The site on the Lin1299 protein poses a mixed chemical problem. Leucines and aromatic rings offer greasy surface, while a neighbouring loop carries charged side chains and polar backbone groups. A binder has to cover the first without leaving the second cut off from water and short of partners.

The target sequence is: MTSKQKEFIDQLLLEKEWELTNDLQSYNDGEVTQEVAANIIEYLISCDDTANAAAIRVEMMNRMTDRQKNFITELLSEKIWKTTSEIEIFLSSNNTEVDKYTASVIIEYLLSCKNKYNLAI

The starting design, a 92-residue helical minibinder, is: SVLARARIKQLEEPGSRSQDLIDRADALDPDDADDAKERRRIFRELYALLRNADRIYNSAKRTGGASADEEAELDALFNEVSEKIKGELAKQ

All structures and outcomes here come from a structure prediction model, not from measurement, and real binding may differ. Each design is compared with the baseline, the best design so far. Changes made together share their outcome, so the reasons offered are inferences.

Problem: What happens when the binder takes Val2 to Ala and Ser59 to Glu?

Solution: The design ranks worse, and both changes are dropped. In the baseline, Val2 on helix 1 rests against target Tyr27 and forms a backbone hydrogen bond with target Asn28, while Ser59 on helix 2 grazes target Glu19. The variant cannot be placed reliably, but alanine probably covers less of the ring, and glutamate may repel Glu19.

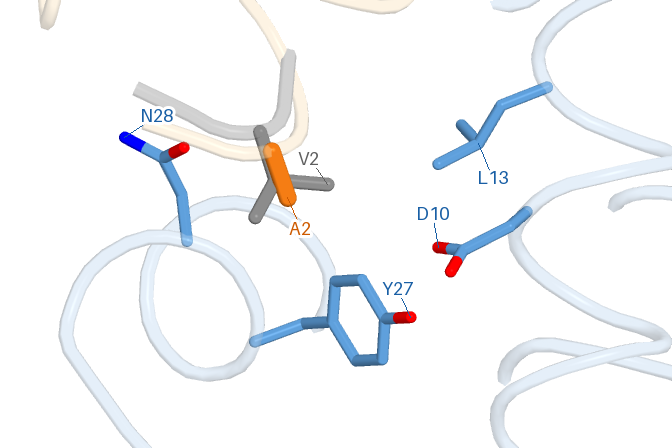
Val2 to Ala, with the old side chain gray, the new one orange, and target Asp10, Leu13, Tyr27 and Asn28 blue. The close-ups each come from a single predicted structure, whose polar contacts are dashed; only those that persist from model to model count as bonds in the text.

Problem: How do Leu3 to Thr and Lys9 to Asp, both in helix 1, fare?

Solution: They are expected to reduce affinity, so the baseline stays. Leu3 nestles among target Leu13, Trp18, Leu24 and Asn28, and Lys9 lies against target Leu14. The new arrangement is uncertain, though shorter, polar side chains plausibly suit these largely hydrophobic surfaces less well.

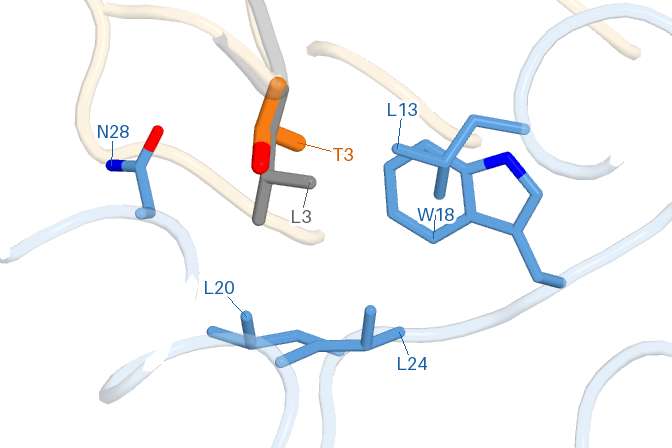
Leu3 to Thr, overlaid on the earlier pose, with target Leu13, Trp18, Leu20, Leu24 and Asn28.

Problem: What follows from Arg7 to Glu with Arg62 to Lys?

Solution: This pair ranks worse and is set aside. Arg7 in helix 1 lies on target Trp18 and hydrogen-bonds to its backbone, while Arg62 in helix 2 forms a salt bridge with target Glu19. No dependable pose emerges for the variant. Glutamate cannot donate hydrogen bonds as arginine does, and lysine keeps the charge with less reach, so either could contribute.

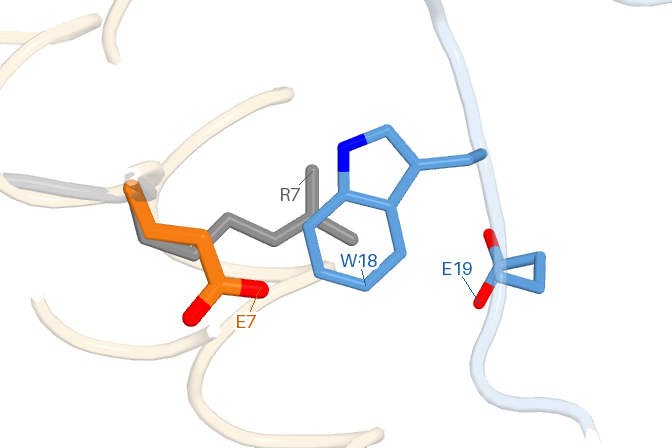
Arg7 to Glu, overlaid on the earlier pose, beside target Trp18 and Glu19.

Problem: What do Glu13 to Leu and Asp26 to Lys do in helix 1?

Solution: The design ranks better and becomes the baseline. Binder Glu13 touches target Asn52 and Ala55 but sits near the like charge of target Glu59. Leucine keeps both contacts without that charge, which likely relieves repulsion, and binder Pro14 now meets target Asn52. Position 26 has no lasting contact before or after, though an indirect effect is possible.

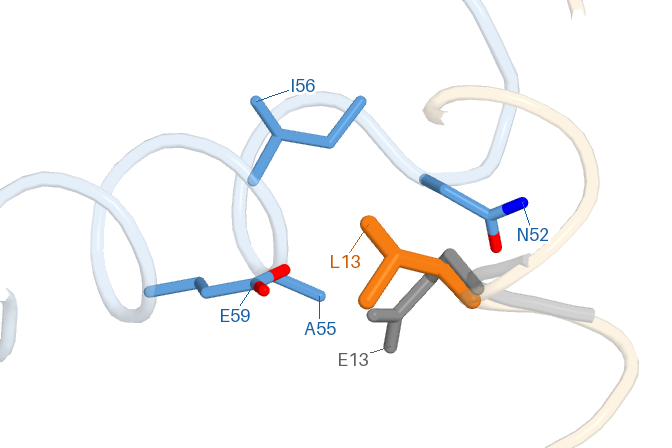
Glu13 to Leu, with target Asn52, Ala55, Ile56 and Glu59.

Problem: How does Leu3 to Tyr with Gln10 to Val compare?

Solution: It ranks far worse and is not kept. Gln10 in helix 1 hydrogen-bonds to the backbone of target Leu13, Leu14 and Lys16, which a valine side chain cannot do. Tyrosine may also be too bulky for the space around binder Leu3. The model settles on no clear placement to test either idea.

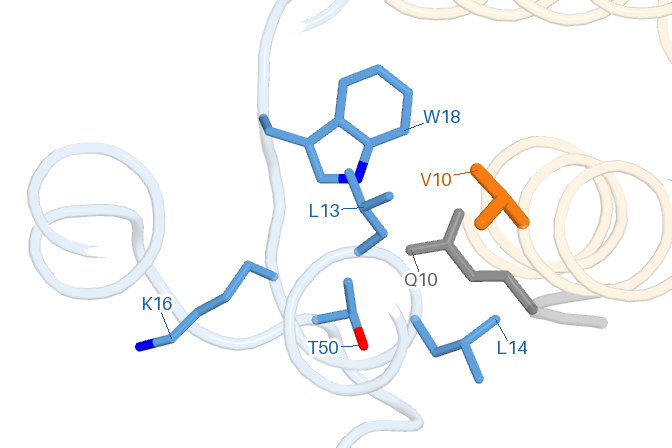
Gln10 to Val, near target Leu13, Leu14, Lys16, Trp18 and Thr50.

Problem: What about Leu3 to Ala with Lys9 to Arg?

Solution: A large reduction in affinity is expected, and the baseline stands. Here Lys9 touches target Leu14 and pairs with target Glu59, but also lies near positively charged target Arg63. The variant's contacts are unresolved. Alanine probably leaves the hydrophobic patch under position 3 poorly covered, and arginine might press its charge closer to Arg63.

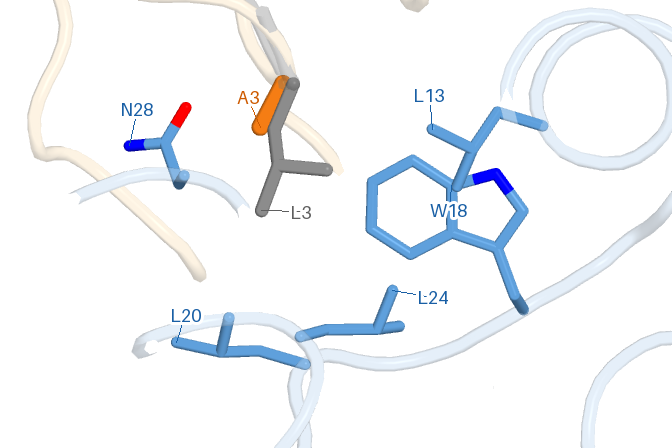
Leu3 to Ala, superposed on the earlier pose, among target Leu13, Trp18, Leu24 and Asn28.

Problem: How does helix 2 respond to Ser59 to Asp and Thr63 to Val?

Solution: The design ranks worse and is discarded, with no trustworthy pose. Thr63 sits against target Trp18 and Leu20, and valine has a similar shape but no hydroxyl. Aspartate would put a negative charge where Ser59 brushes target Glu19, which may be unfavourable.

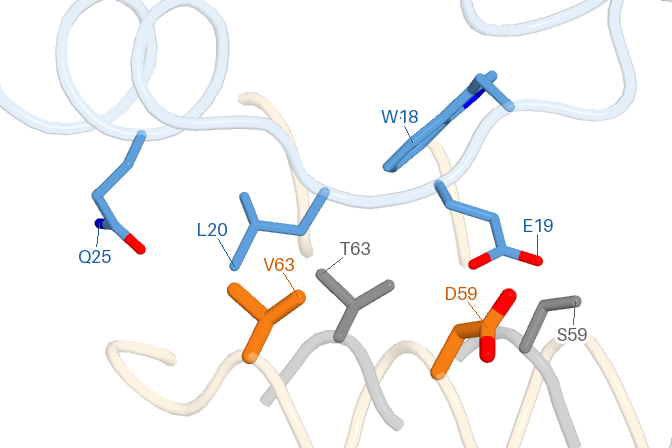
Thr63 to Val and Ser59 to Asp, with target Trp18, Glu19, Leu20 and Gln25.

Problem: Where do Leu3 to Phe and Gln10 to Arg lead?

Solution: They rank far worse, and neither is retained. The binder's position becomes uncertain. A rigid ring may not fit where Leu3 meets target Trp18 and Leu24, and arginine, although a good donor, may be too long to reproduce the hydrogen bonds from Gln10 to the target backbone.

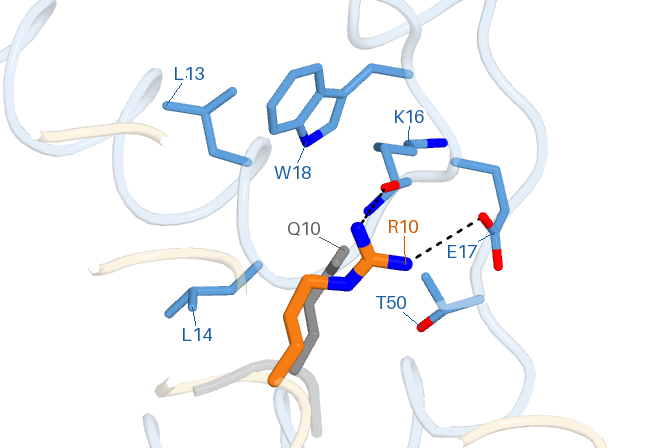
Gln10 to Arg, near target Leu13, Leu14, Lys16, Glu17 and Trp18.

Problem: What is the effect of Gln10 to Glu with Asn52 to Asp?

Solution: They are expected to reduce affinity sharply, leaving the baseline unchanged. Each turns an amide into an acid of similar shape, and the resulting complex is poorly defined. Position 10 loses the donor group that probably serves the target's backbone carbonyls. Binder Asn52 in helix 2 only skims target Ala51 and Asn52, so its contacts explain little.

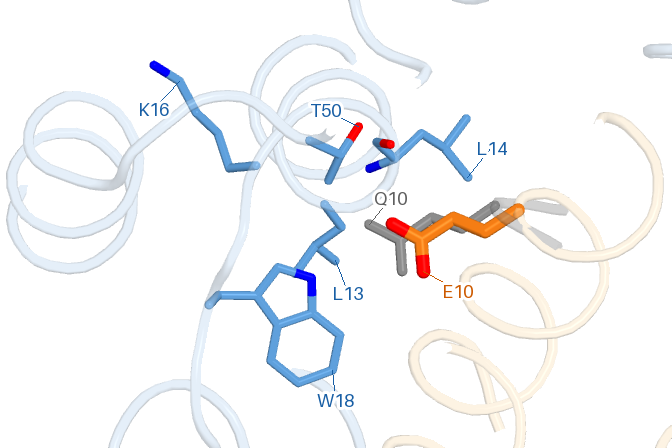
Gln10 to Glu, with target Leu13, Leu14, Lys16, Trp18 and Thr50.

Problem: How does the binder fare with Ser1 to Leu and Arg7 to Tyr?

Solution: It ranks far worse, and both changes are dropped. Ser1, just ahead of helix 1, hydrogen-bonds to target Asn28, and leucine has no hydroxyl to offer. Tyrosine could lie against target Trp18 but may miss the bond that Arg7 makes to its backbone. The new contacts cannot be read with confidence.

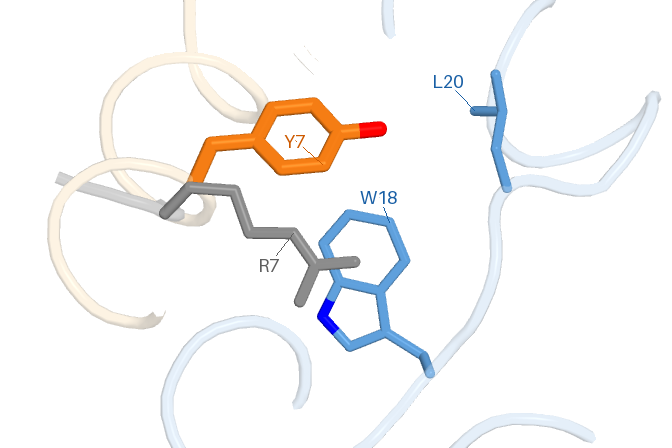
Arg7 to Tyr, beside target Trp18 and Leu20.

Problem: What comes of Asn52 to Ser with Ala72 to Arg?

Solution: These changes are expected to enhance affinity, and both enter the baseline. Where asparagine hardly reaches the target, Ser52 hydrogen-bonds to target Glu17 and rests on target Ala51. Binder Arg55 now meets Glu17 too, and binder Ser59 hydrogen-bonds to target Glu19 and the Trp18 backbone. The smaller residue may let helix 2 settle along the loop. In exchange, binder Leu13 leaves target Ala55, and binder Thr63 leaves target Trp18. Position 72, in helix 3, makes no persistent contact in either form.

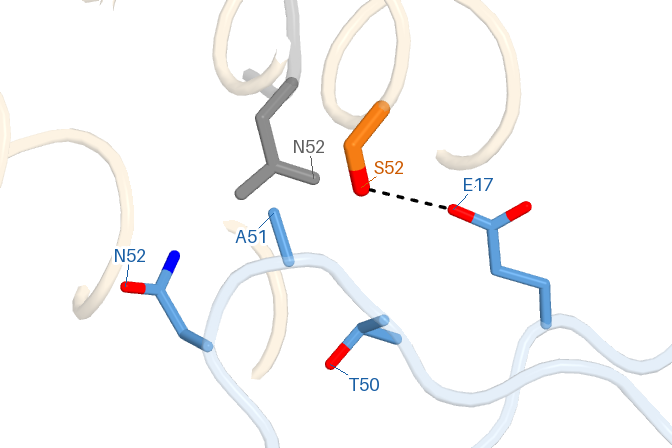
Asn52 to Ser, with target Glu17, Thr50, Ala51 and Asn52.

Problem: How do Arg7 to Gln and Ser59 to Ala compare with this baseline?

Solution: They rank far worse and are not carried forward. Both original residues hydrogen-bond to the backbone of target Trp18, and Ser59 also bonds to target Glu19. Alanine lacks the hydroxyl and glutamine is shorter than arginine, so the hold on the loop probably loosens, although no reliable pose shows it.

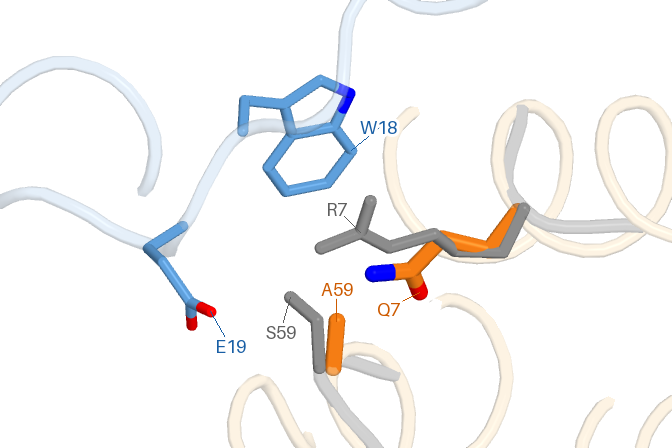
Arg7 to Gln and Ser59 to Ala, beside target Trp18 and Glu19.

Problem: What do Ala48 to Pro and Thr63 to Asn do?

Solution: The design ranks worse, so the baseline holds. Position 48 still grazes target Ala51 and position 63 still touches target Leu20, so the contacts do not explain the result. Proline lacks a backbone NH and might strain helix 2.

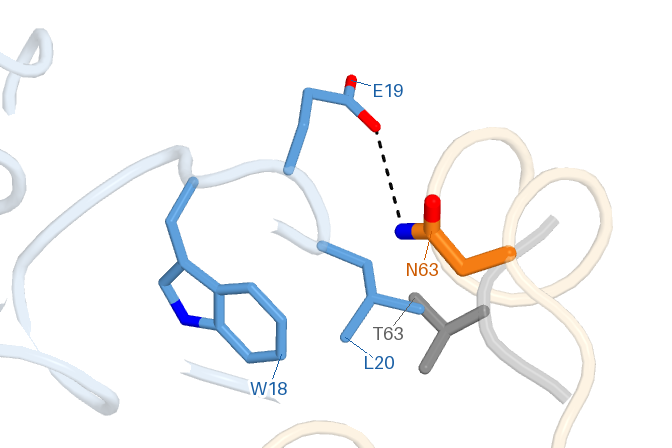
Thr63 to Asn, with target Trp18, Glu19 and Leu20.

Problem: What results from Pro14 to Ile, Ala33 to Pro and Thr63 to Ser?

Solution: The design ranks better, and all three join the baseline. Pro14, by now only brushing target Asn52, gives way to an isoleucine that packs against it. Binder Arg17 gains contact with the same residue, and binder Leu49 with target Ala51. Removing proline may help helix 1 lie against this surface. Ser63 keeps threonine's contact with target Leu20, while position 33 in helix 2 has no steady partner either way.

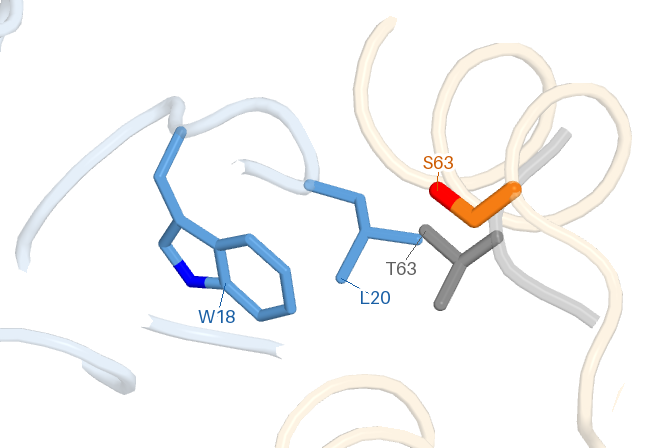
Thr63 to Ser, beside target Trp18 and Leu20.

Problem: What happens with Ala6 to Ile, Arg55 to Tyr and Ser63 to Tyr?

Solution: Affinity is expected to fall greatly, and none is kept. Ala6 in helix 1 lightly touches target Leu13, Leu14 and Trp18, Arg55 forms a salt bridge with target Glu17, and Ser63 meets target Leu20. The variant has no clear placement. Tyr55 cannot supply the charge, and the larger residues at 6 and 63 may crowd the interface.

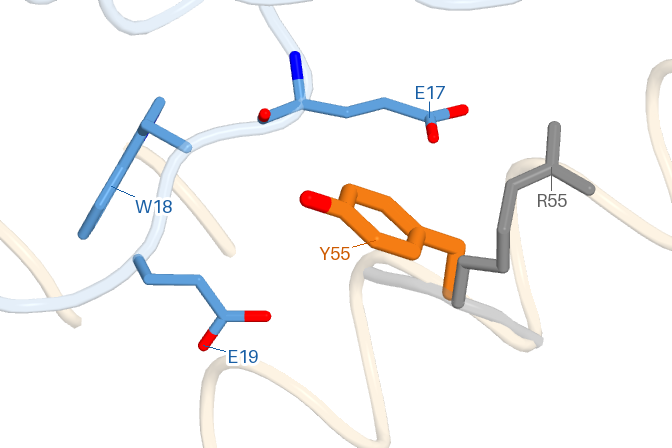
Arg55 to Tyr, overlaid on the earlier pose, with target Glu17, Trp18 and Glu19.

Problem: How do Leu3 to Phe and Lys9 to Phe fare?

Solution: They rank far worse, and the baseline is unchanged. The rings replace Leu3 in its cluster around target Trp18 and Lys9 on target Leu14, and where they end up is unclear. Since smaller and larger replacements for Leu3 all appear in worse designs, shape probably matters there as well as greasiness.

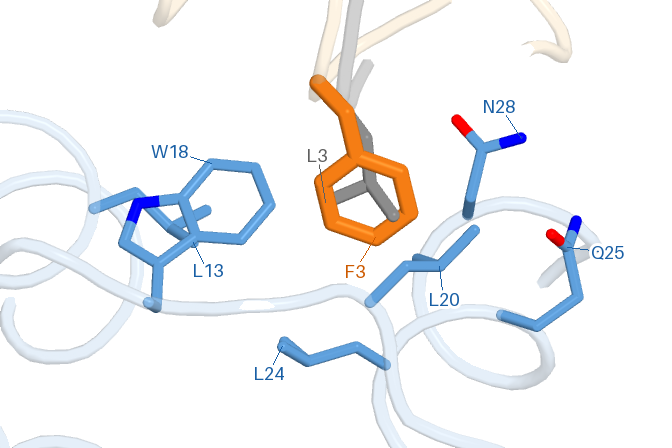
Leu3 to Phe, among target Leu13, Trp18, Leu20, Leu24 and Asn28.

The best design overall is: SVLARARIKQLELIGSRSQDLIDRAKALDPDDPDDAKERRRIFRELYALLRSADRIYNSAKRSGGASADEERELDALFNEVSEKIKGELAKQ

It ranks far better than the start and has a confidently predicted interface. It carries Glu13 to Leu, Pro14 to Ile, Asp26 to Lys, Ala33 to Pro, Asn52 to Ser, Thr63 to Ser and Ala72 to Arg.

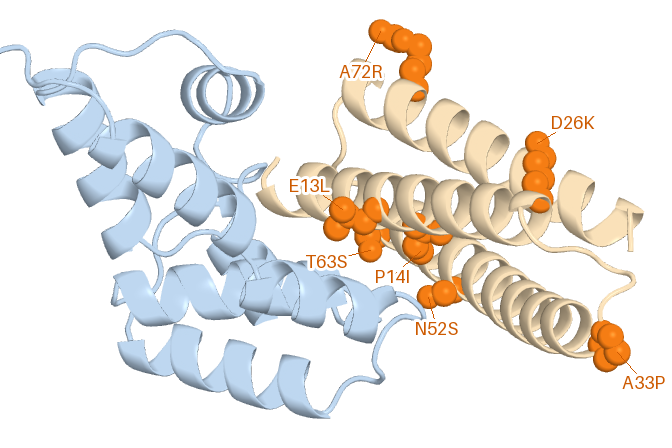
The whole final complex, with the target pale blue, the binder pale orange and side chains that differ from the start as orange spheres.

On helix 1, the predictions favour aliphatic residues of the right size: Val2 against target Tyr27, Leu3 among target Leu13, Trp18 and Leu24, and binder Leu13 and Ile14 against target Ile56 and Asn52 respectively. Between them, binder Arg7 and Gln10 hydrogen-bond to the target backbone, and binder Lys9 covers target Leu14.

On helix 2, they favour small hydroxyl side chains at 52, 59 and 63 along the target loop, with binder Arg55 and Arg62 pairing with target Glu17 and Glu19. Although no change is tested alone, the predictions argue against acids near the target's glutamates, rings or small residues at position 3, proline in the middle of helix 2, and replacing the side chains that bond to the target backbone.